# Editing a minibinder against a Kiloniella GspE N-terminal domain-containing protein

The target is the type II secretion system protein GspE N-terminal domain-containing protein from Kiloniella.

Target sequence: MSSLPISDIAAFENALGDQLVAAGKLDLASLQRAKTVQLETGECLNTLVSKLGLVAERDLAEVLAHLLDCPLVGKEDFLTEALYPERFNPSFLKGAGALILGEDADSIFVALCDPTQDFVINALQLATGKAARVSITVPTELEAAIDRLFVAPTDPDLDCGVITRPFDKLNRNVPPSINFMRH

Starting binder, the first reference: NFSIRLNGSPYEILSYLNRGRRVIRAGLSPRLARRILRLLRENERYVPPEFRDDYDEIARRLEERIRQ

Predicted starting complex, target first:
């Protein structure tokens, strides 16, 4: 059903470390410190350099997108209405660092903070029945998008103080303007 | 696709599966293997059926690593 974006995690992590150092975003001592912590936690390098505060989240996202030759997506690329809202809740999406940007007949377009989370990618593909096409995003922007998508608008066609469906025959959600990254 | 509903702590189990696989592939310590296996066992009820074979294989290999 799918191909994962990273087939050799160790090679990817070596390239990530090298590129972060070459870009001046991480020094060699900090890289070695992150690798030492990695031996104790089993977490991937990209997670640790962010978690330990060694690399700014946008700098990390830029290098990840570069290494994977995939889009770096931002707040203007997210939908205004969730796809598959009954299959994913916001707590899962925030924890996973993932959000669907759109779809076509065969694919979902997914923004990821962490492209090394193979089981997350597989879960999205299984839940939708579609192959995932990956892009990279920044955690802060992703969380903001999730917060917007999972707070139902109070005013599109509903006039109540509570987020509920009216007895109206239609619950009309206007399709969002979609500005998908091309790939 | 009814079988994959992501309620409870479904990200945590997926994260532990990823970390378990990393322990196995990178040959990380038996102590870490034991810790990850415990997290997997504690969250077994959240394993999606589609990942059951992966869970069983990862758990088995972590048990083998612990014995080293």
């Amino acid at each position: 059903m799918s191909s994962l974006p990273i087939s050799d995690i160790a090679a990817f992590e070596n390239a990530l470390g090298d590129q972060l150092v070459a870009a001046g975003k991480l020094d060699l001592a900090s890289l070695q410190r992150a690798k030492t912590v990695q031996l104790e936690t089993g977490e991937c390098l990209n997670t640790l350099v962010s978690k330990l505060g060694l690399v700014a989240e946008r700098d990390l996202a830029e290098v990840l997108a570069h290494l994977l030759d995939c889009p770096l997506v931002g707040k203007e690329d997210f939908l205004t209405e969730a796809l598959y809202p009954e299959r994913f809740n916001p707590s899962f999406l925030k924890g996973a660092g993932a959000l669907i940007l759109g779809e076509d007949a065969d694919s979902i377009f997914v923004a990821l903070c962490d492209p090394t989370q193979d089981f997350v990618i597989n879960a999205l593909q299984l839940a939708t029945g579609k192959a995932a096409r990956v892009s990279i995003t920044v955690p802060t922007e992703l969380e903001a998008a999730i917060d917007r998508l999972f707070v139902a608008p109070t005013d599109p066609d509903l006039d109540c103080g509570v987020i509920t469906r009216p007895f109206d025959k239609l619950n009309r959600n206007v399709p969002p303007s979609i500005n998908f990254m091309r790939h | 696709n009814f079988s994959i509903r992501l309620n409870g702590s479904p990200y945590e189990i997926l994260s532990y599966l990823n970390r378990g696989r990393r322990v196995i592939r990178a040959g990380l310590s038996p102590r870490l293997a034991r810790r990850i296996l415990r997290l997997l066992r504690e969250n077994e009820r959240y394993v999606p059926p589609e990942f059951r074979d992966d869970y069983d294989e990862i758990a088995r290999r972590l048990e083998e690593r612990i014995r080293q």

All structures and binding outcomes here are computed, not measured.

## L17F and L32S

With L17F and L32S, predicted binding comes out far weaker than for the reference. Binder Leu17 rests against target Phe119, and binder Leu32 against target Glu40 and Thr41. The mutant cannot be placed reliably, so its contacts are unknown. Phenylalanine may crowd the first site, or serine may leave the second uncovered. Neither edit is kept.

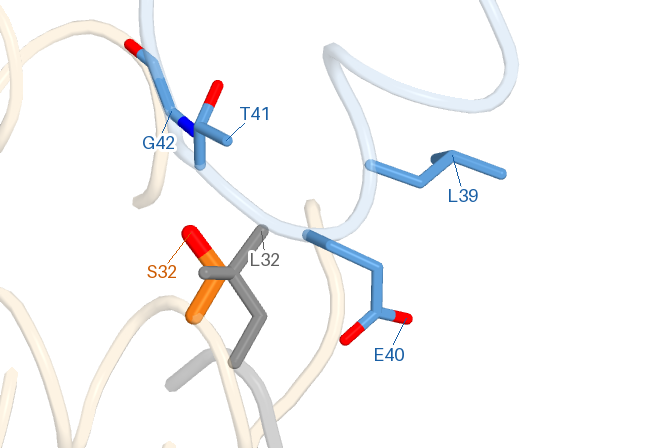
L32S beside target Leu39, Glu40, Thr41 and Gly42, with the old side chain gray, the new one orange and target residues blue. Here and below, any dashes link polar atoms that lie close in one sampled model; the text follows the consensus of the predictions, so the two can differ.

## R21Q and D53R

The predicted effect of R21Q and D53R on binding is about neutral. Binder Arg21 lies against target Phe119, whereas glutamine only grazes it and Asp118. Binder position 53 makes no lasting contact as either residue. Near the binder's N-terminus, Phe2 picks up target Leu126 as Ile4 releases it, so some losses may be offset. The reference stands.

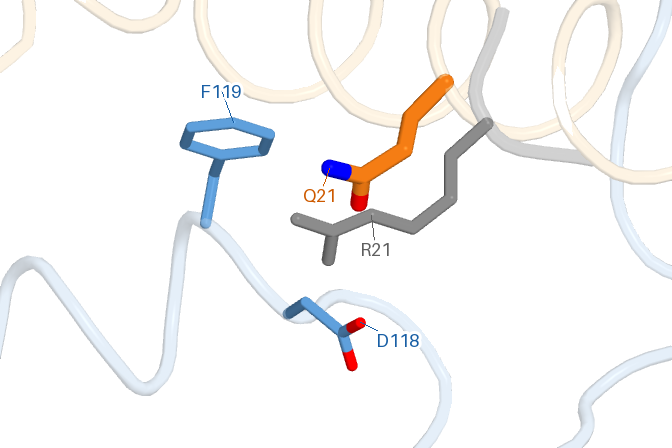
R21Q with target Asp118 and Phe119.

## Y11F and F51V

For Y11F with F51V, the prediction is much weaker binding. Binder Tyr11 sits against target Phe92, Gly95, Ala96 and Val120, while binder Phe51 covers target Phe119, Asn122, Ala123 and Leu126. No dependable bound structure emerges for the mutant. Shrinking a ring to valine seems a larger loss than removing a hydroxyl, but the two are not separated. Both edits are dropped.

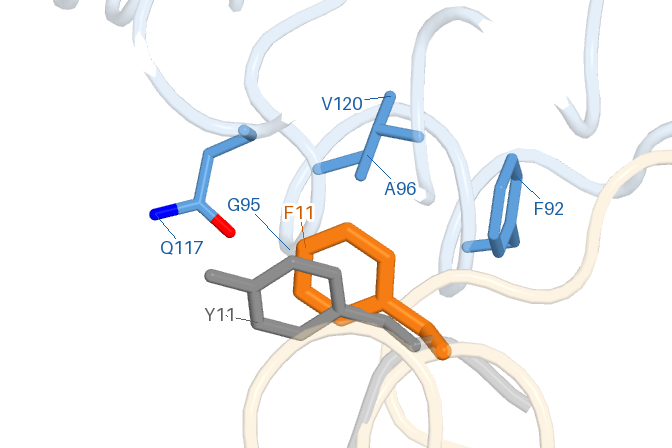
Y11F, with the mutant laid onto the earlier pose, among target Phe92, Gly95, Ala96, Gln117 and Val120.

## I4M and R22H

The I4M and R22H mutant is a better binder in the model. Binder Arg22 forms a salt bridge with target Glu13 and a hydrogen bond to Gln38. His22 instead nestles among target Ile9, Gln38 and Cys44, hydrogen-bonding to Glu13 and the Gly42 backbone. A compact polar ring may suit this partly nonpolar site.

Binder Met4 gives up isoleucine's contacts with target Ala123, Leu126 and Ala127, but binder Phe2 takes them over. Either change could contribute, and both carry forward in the new reference.

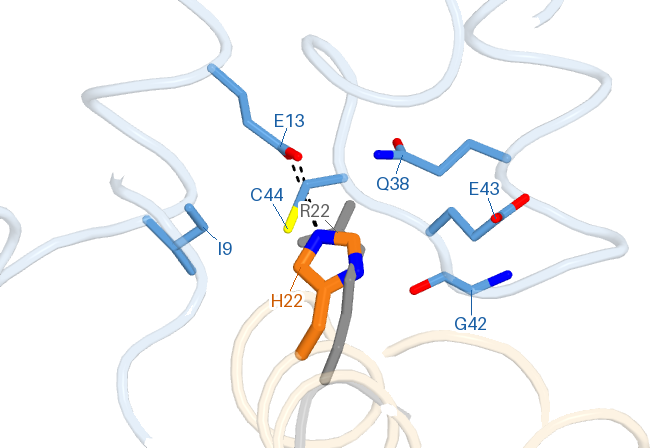
R22H among target Ile9, Glu13, Gln38, Gly42, Glu43 and Cys44.

## L6A and L17V

The L6A and L17V mutant looks like a large step backward in predicted binding. Binder Leu6 reaches target Phe88 and Phe92, and alanine holds neither. Binder Val17 still meets target Phe119, but the pose shifts and binder Phe2 leaves target Ala123 and Leu126. Shortening the leucines probably weakens the nonpolar contacts that seat the binder. The reference is unchanged.

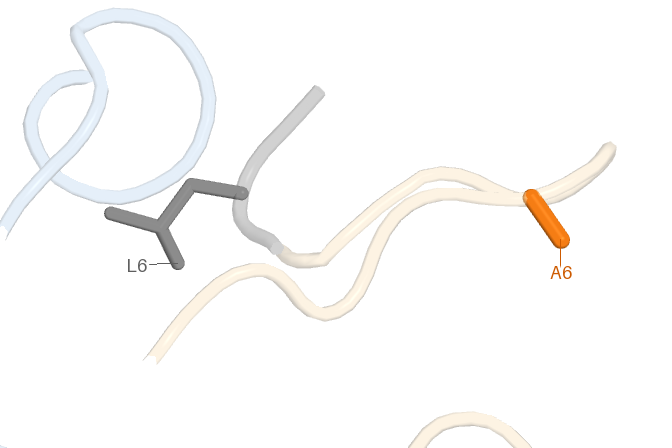
L6A, with the old binder laid onto the new pose and no target residue near enough to draw.

## R5Y and N7D

With R5Y and N7D, computed binding is about equal to that of the reference. Binder Arg5 has no stable partner, while Tyr5 leans on target Phe88 and hydrogen-bonds through its backbone to Asn89. Binder Asp7 loses the hydrogen bond that asparagine makes to that same Asn89. The gain and loss may cancel, or both may matter little. Neither edit is adopted.

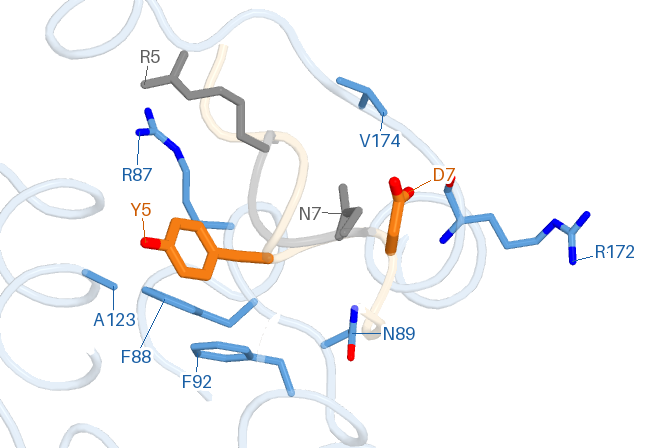
R5Y and N7D near target Arg87, Phe88, Asn89, Phe92 and Ala123.

## R21K and L28Y

Together, R21K and L28Y improve predicted binding. In the current reference, binder Arg21 forms a salt bridge with target Asp118 and touches Phe119, and lysine preserves both. Binder Leu28 only skims target Gln38 and Gly42, and tyrosine makes no persistent contact.

The edited residues' own contacts therefore do not explain the gain. Nearby, binder His22 trades its hydrogen bonds to target Glu13 and Gly42 for one to the Thr116 backbone and leaves Gln38, while binder Val23 settles against target Gly42. The binder's first helix may simply sit better. This mutant becomes the reference.

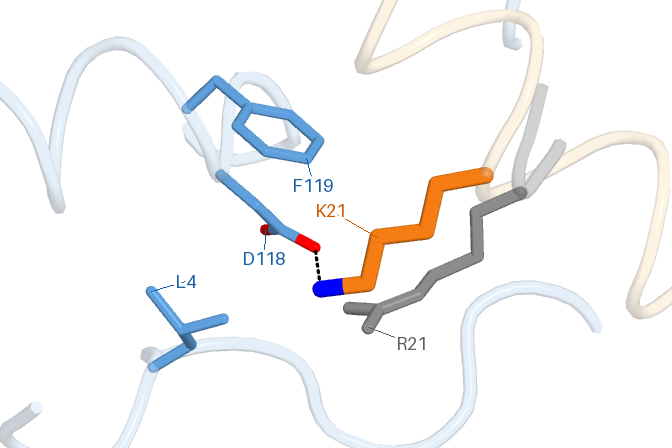
R21K with target Leu4, Asp118 and Phe119.

## R5Y and Y28R

The prediction for R5Y with Y28R is weaker binding. Tyr5 removes a positive binder charge from beside target Arg87 but finds no steady contact this time. Binder Arg28, unlike the tyrosine, reaches the target, forming a salt bridge with Glu13 and touching Gln38.

Meanwhile, binder Asn18 loses its bond to the target's Thr116 backbone, and binder Lys21 and Val23 come off target Phe119 and Gly42. The new salt bridge may draw the binder away from a better fit, though R5Y could share the cost. Both edits are set aside.

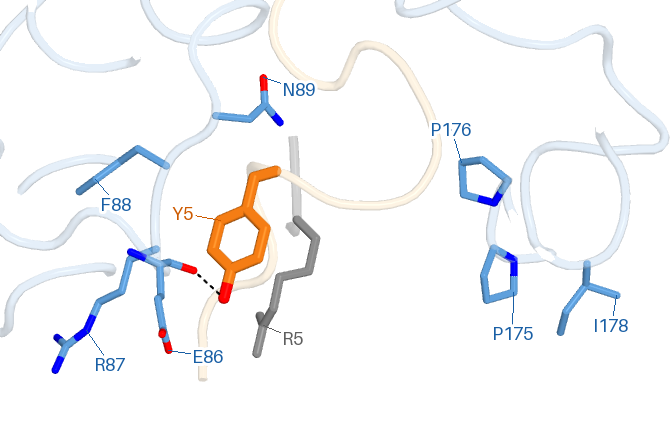
R5Y near target Glu86, Arg87, Phe88 and Asn89.

## R19N and V23Q

The R19N and V23Q mutant is modelled as a poorer binder. Binder Arg19 lies along target Gly42 and Glu43 and pairs with the Glu43 charge. Asparagine, shorter and neutral, loses these contacts. Binder Gln23 only brushes the Gly42 that valine rests on. A new hydrogen bond from binder Arg35 to the target's Thr41 backbone apparently cannot compensate. The reference stays.

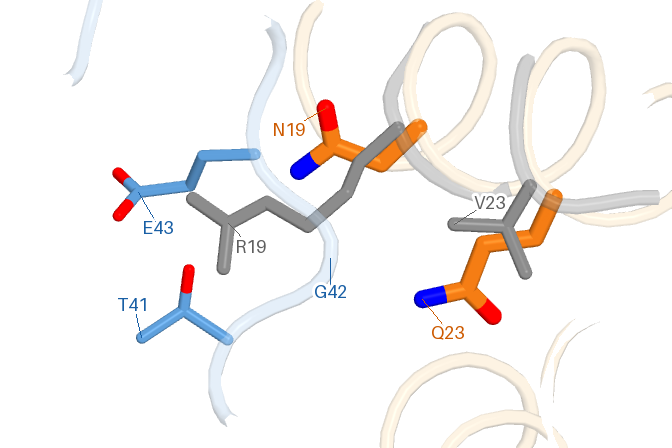
R19N and V23Q beside target Thr41, Gly42 and Glu43.

## N18Y and R25Q

N18Y with R25Q looks like a major setback for predicted binding. Binder Asn18 hydrogen-bonds to the backbone of target Thr116 and Asp118. Tyrosine contacts target Ile9, Thr116 and Gln117 and bonds to Thr116, but not to Asp118. Binder Gln25 lacks arginine's hydrogen bond to the target's Ser7 backbone, and binder Arg19 loses its salt bridge with target Glu43. The ring may be too bulky for a site that an amide fits closely. Neither edit carries forward.

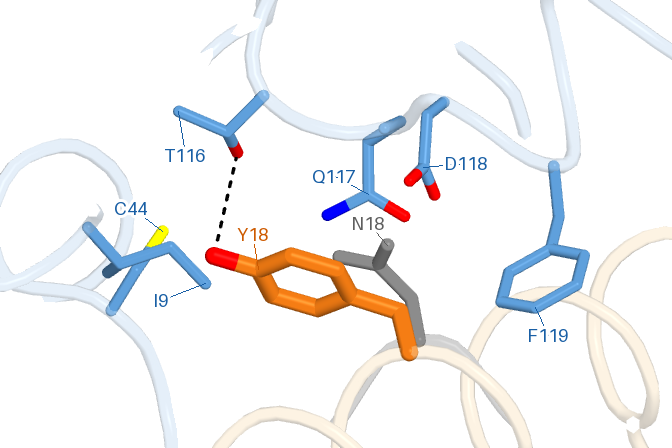
N18Y among target Ile9, Cys44, Thr116, Gln117, Asp118 and Phe119.

## S3D and K21Q

With S3D and K21Q, predicted binding comes out weaker. Binder Ser3 has no regular partner, and aspartate comes only marginally near target Glu86 and Arg87. Binder Gln21 loses lysine's salt bridge to target Asp118 and most of its contact with Phe119. The salt bridge from binder Arg19 to target Glu43 also goes.

Glutamine at 21 was tolerated in the starting design, where arginine had no such bridge to lose. The charge may matter only once it is paired, although S3D clouds the comparison. The reference is retained.

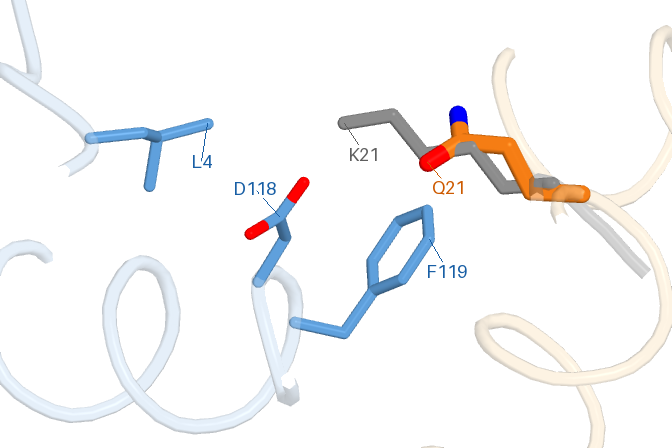
K21Q with target Leu4, Asp118 and Phe119.

## R5W and S9V

R5W and S9V leave computed binding about where it was. Binder Trp5 removes the like-charge pairing with target Arg87, hydrogen-bonds to its backbone and spreads over Phe88, Ala123 and Ala127. Binder position 9 only grazes target Phe92, as serine or valine. The added contacts bring no evident benefit, perhaps because ordering this loop has its own cost. The edits are not kept.

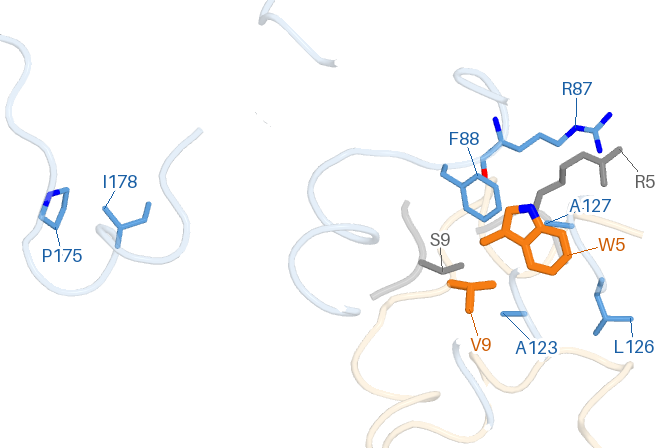
R5W and S9V, with target residues including Arg87, Phe88, Ala123, Leu126 and Ala127.

## N7P and D54E

For N7P with D54E, the model predicts weaker binding. Binder Asn7 lightly touches target Glu86, Arg87 and Asn89, and proline keeps no steady contact. Binder position 54 meets target Phe119 as either acid. The pose shifts, and binder Leu6 loses target Phe92. Proline restricts the backbone, so it may misplace the neighbouring leucine. The reference stands.

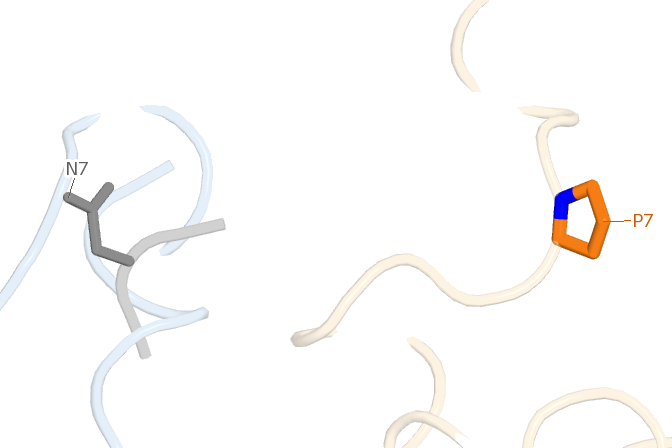
N7P, with the old binder laid onto the new pose and no target residue within drawing distance.

## L17V and K21Y

The L17V and K21Y mutant is predicted to be a much poorer binder. Both binder positions still touch target Phe119, but tyrosine cannot replace lysine's salt bridge to Asp118, and the binder adopts a different pose. Every mutant that replaces Leu17 has fared much worse, suggesting that leucine's shape matters, though each carries a second edit. Both edits are discarded.

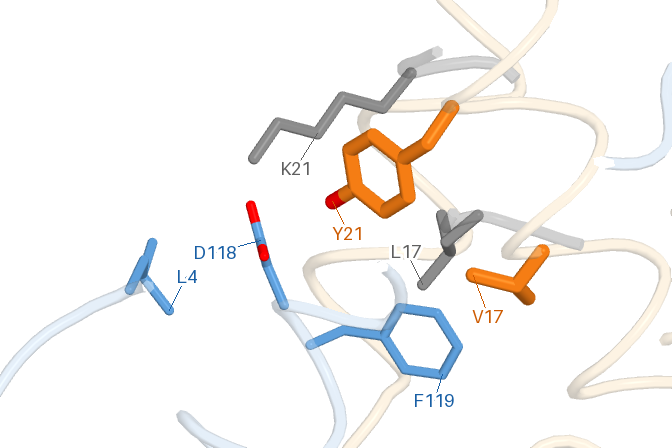
L17V and K21Y with target Leu4, Asp118 and Phe119.

## R19H and F51I

R19H with F51I looks like a steep decline in modelled binding. Binder His19 stays against target Gly42 and Glu43 and bonds to the Thr41 backbone, but the salt bridge is gone. Binder Ile51 retains only a faint touch on target Leu126 from the broad patch that phenylalanine covers. The pose shifts, and binder Asn18 and His22 both release the target's Thr116 backbone. Alongside the F51V mutant, this suggests that a branched aliphatic side chain cannot substitute for the ring. The reference is unchanged.

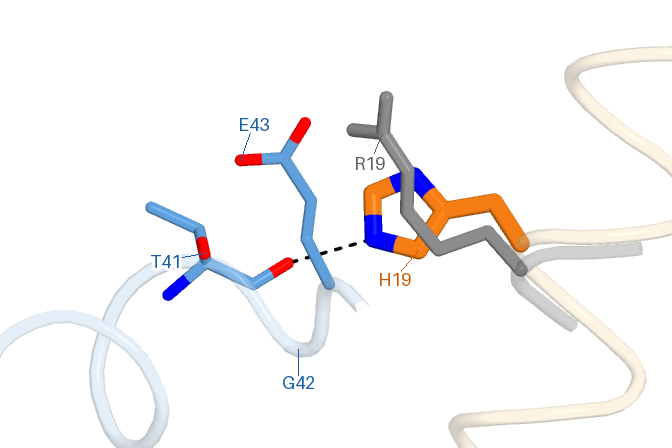
R19H beside target Thr41, Gly42 and Glu43.

## F2W and N18H

With F2W and N18H, predicted binding is far weaker. Binder Phe2 has no stable contact in the current reference, while tryptophan reaches target Ala123, Leu126 and Ala127. Binder His18 touches target Cys44 and Gln117 and keeps the bond to the Thr116 backbone, but loses the one to Asp118. The pose shifts, and binder His22 lets go of target Thr116. As with tyrosine, a ring at 18 may disturb the hydrogen-bond network, though Trp2 could also move the binder. Neither edit is kept.

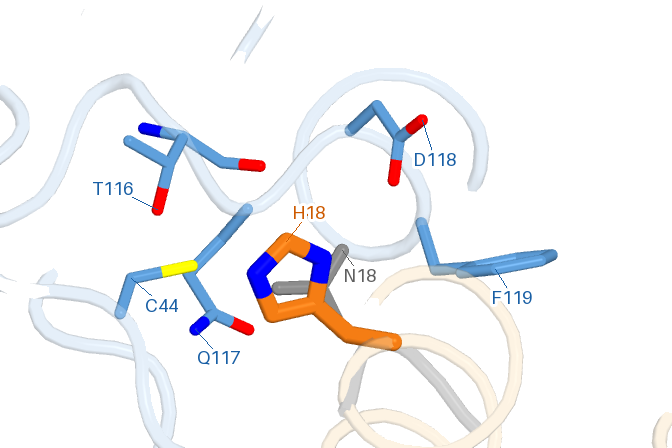
N18H among target Cys44, Thr116, Gln117, Asp118 and Phe119.

## F2L and E50Q

F2L and E50Q reduce predicted binding. Binder Leu2 just brushes target Leu126, where phenylalanine has no steady contact, and binder Gln50 rests on Leu126 as glutamate does. Elsewhere, binder Asn18 gains contact with target Phe119 while binder Val23 loses target Gly42. These small changes do not clearly explain the result. The reference stays.

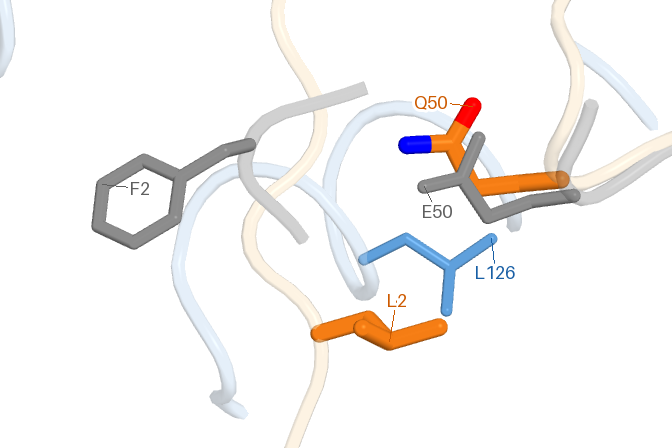
F2L and E50Q near target Leu126, with the old binder laid onto the new pose.

## The final design

The best design carries I4M, R21K, R22H and L28Y. It is predicted to bind far better than the start, with a confidently modelled interface.

Final sequence: NFSMRLNGSPYEILSYLNRGKHVIRAGYSPRLARRILRLLRENERYVPPEFRDDYDEIARRLEERIRQ

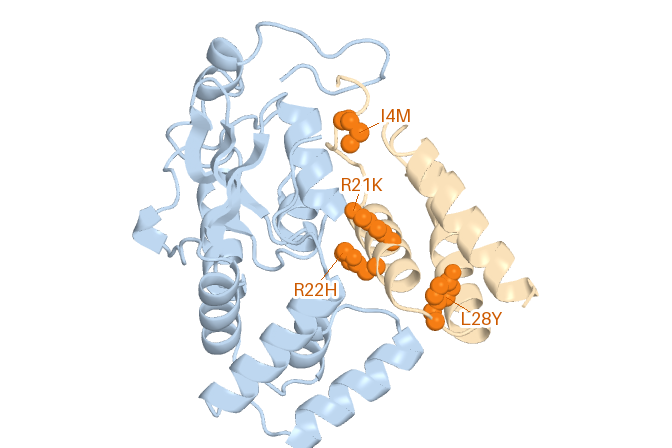
The final complex, with the target pale blue, the binder pale orange and the side chains that differ from the start as orange spheres.

## What this target wants

Because every edit came paired, preferences at single positions are inferences. The predictions favor thorough coverage of the target's nonpolar face. Binder Leu14, Leu17, Phe51, Asp54 and Ile58 surround target Phe119, while binder Leu6, Tyr11 and Leu14 cover target Phe92. Leucines at 6 and 17 and aromatic rings at 11 and 51 look worth preserving.

Beside that face, they favor closely fitted polar side chains on the binder's first helix. Asn18 and His22 bond to the target backbone around Thr116, and Arg25 to that of Ser7. Positively charged Arg19 and Lys21 pair with target Glu43 and Asp118, and compact Val23 rests on target Gly42.

The predictions argue against shrinking the binder's nonpolar anchors, placing a ring at 18 or a proline at 7, and removing paired charges at 19 and 21. Extra contacts from binder positions 2, 5 and 28 bring no predicted gain in the mutants that add them by direct substitution, so keeping the central helix seated appears to matter more than reaching further.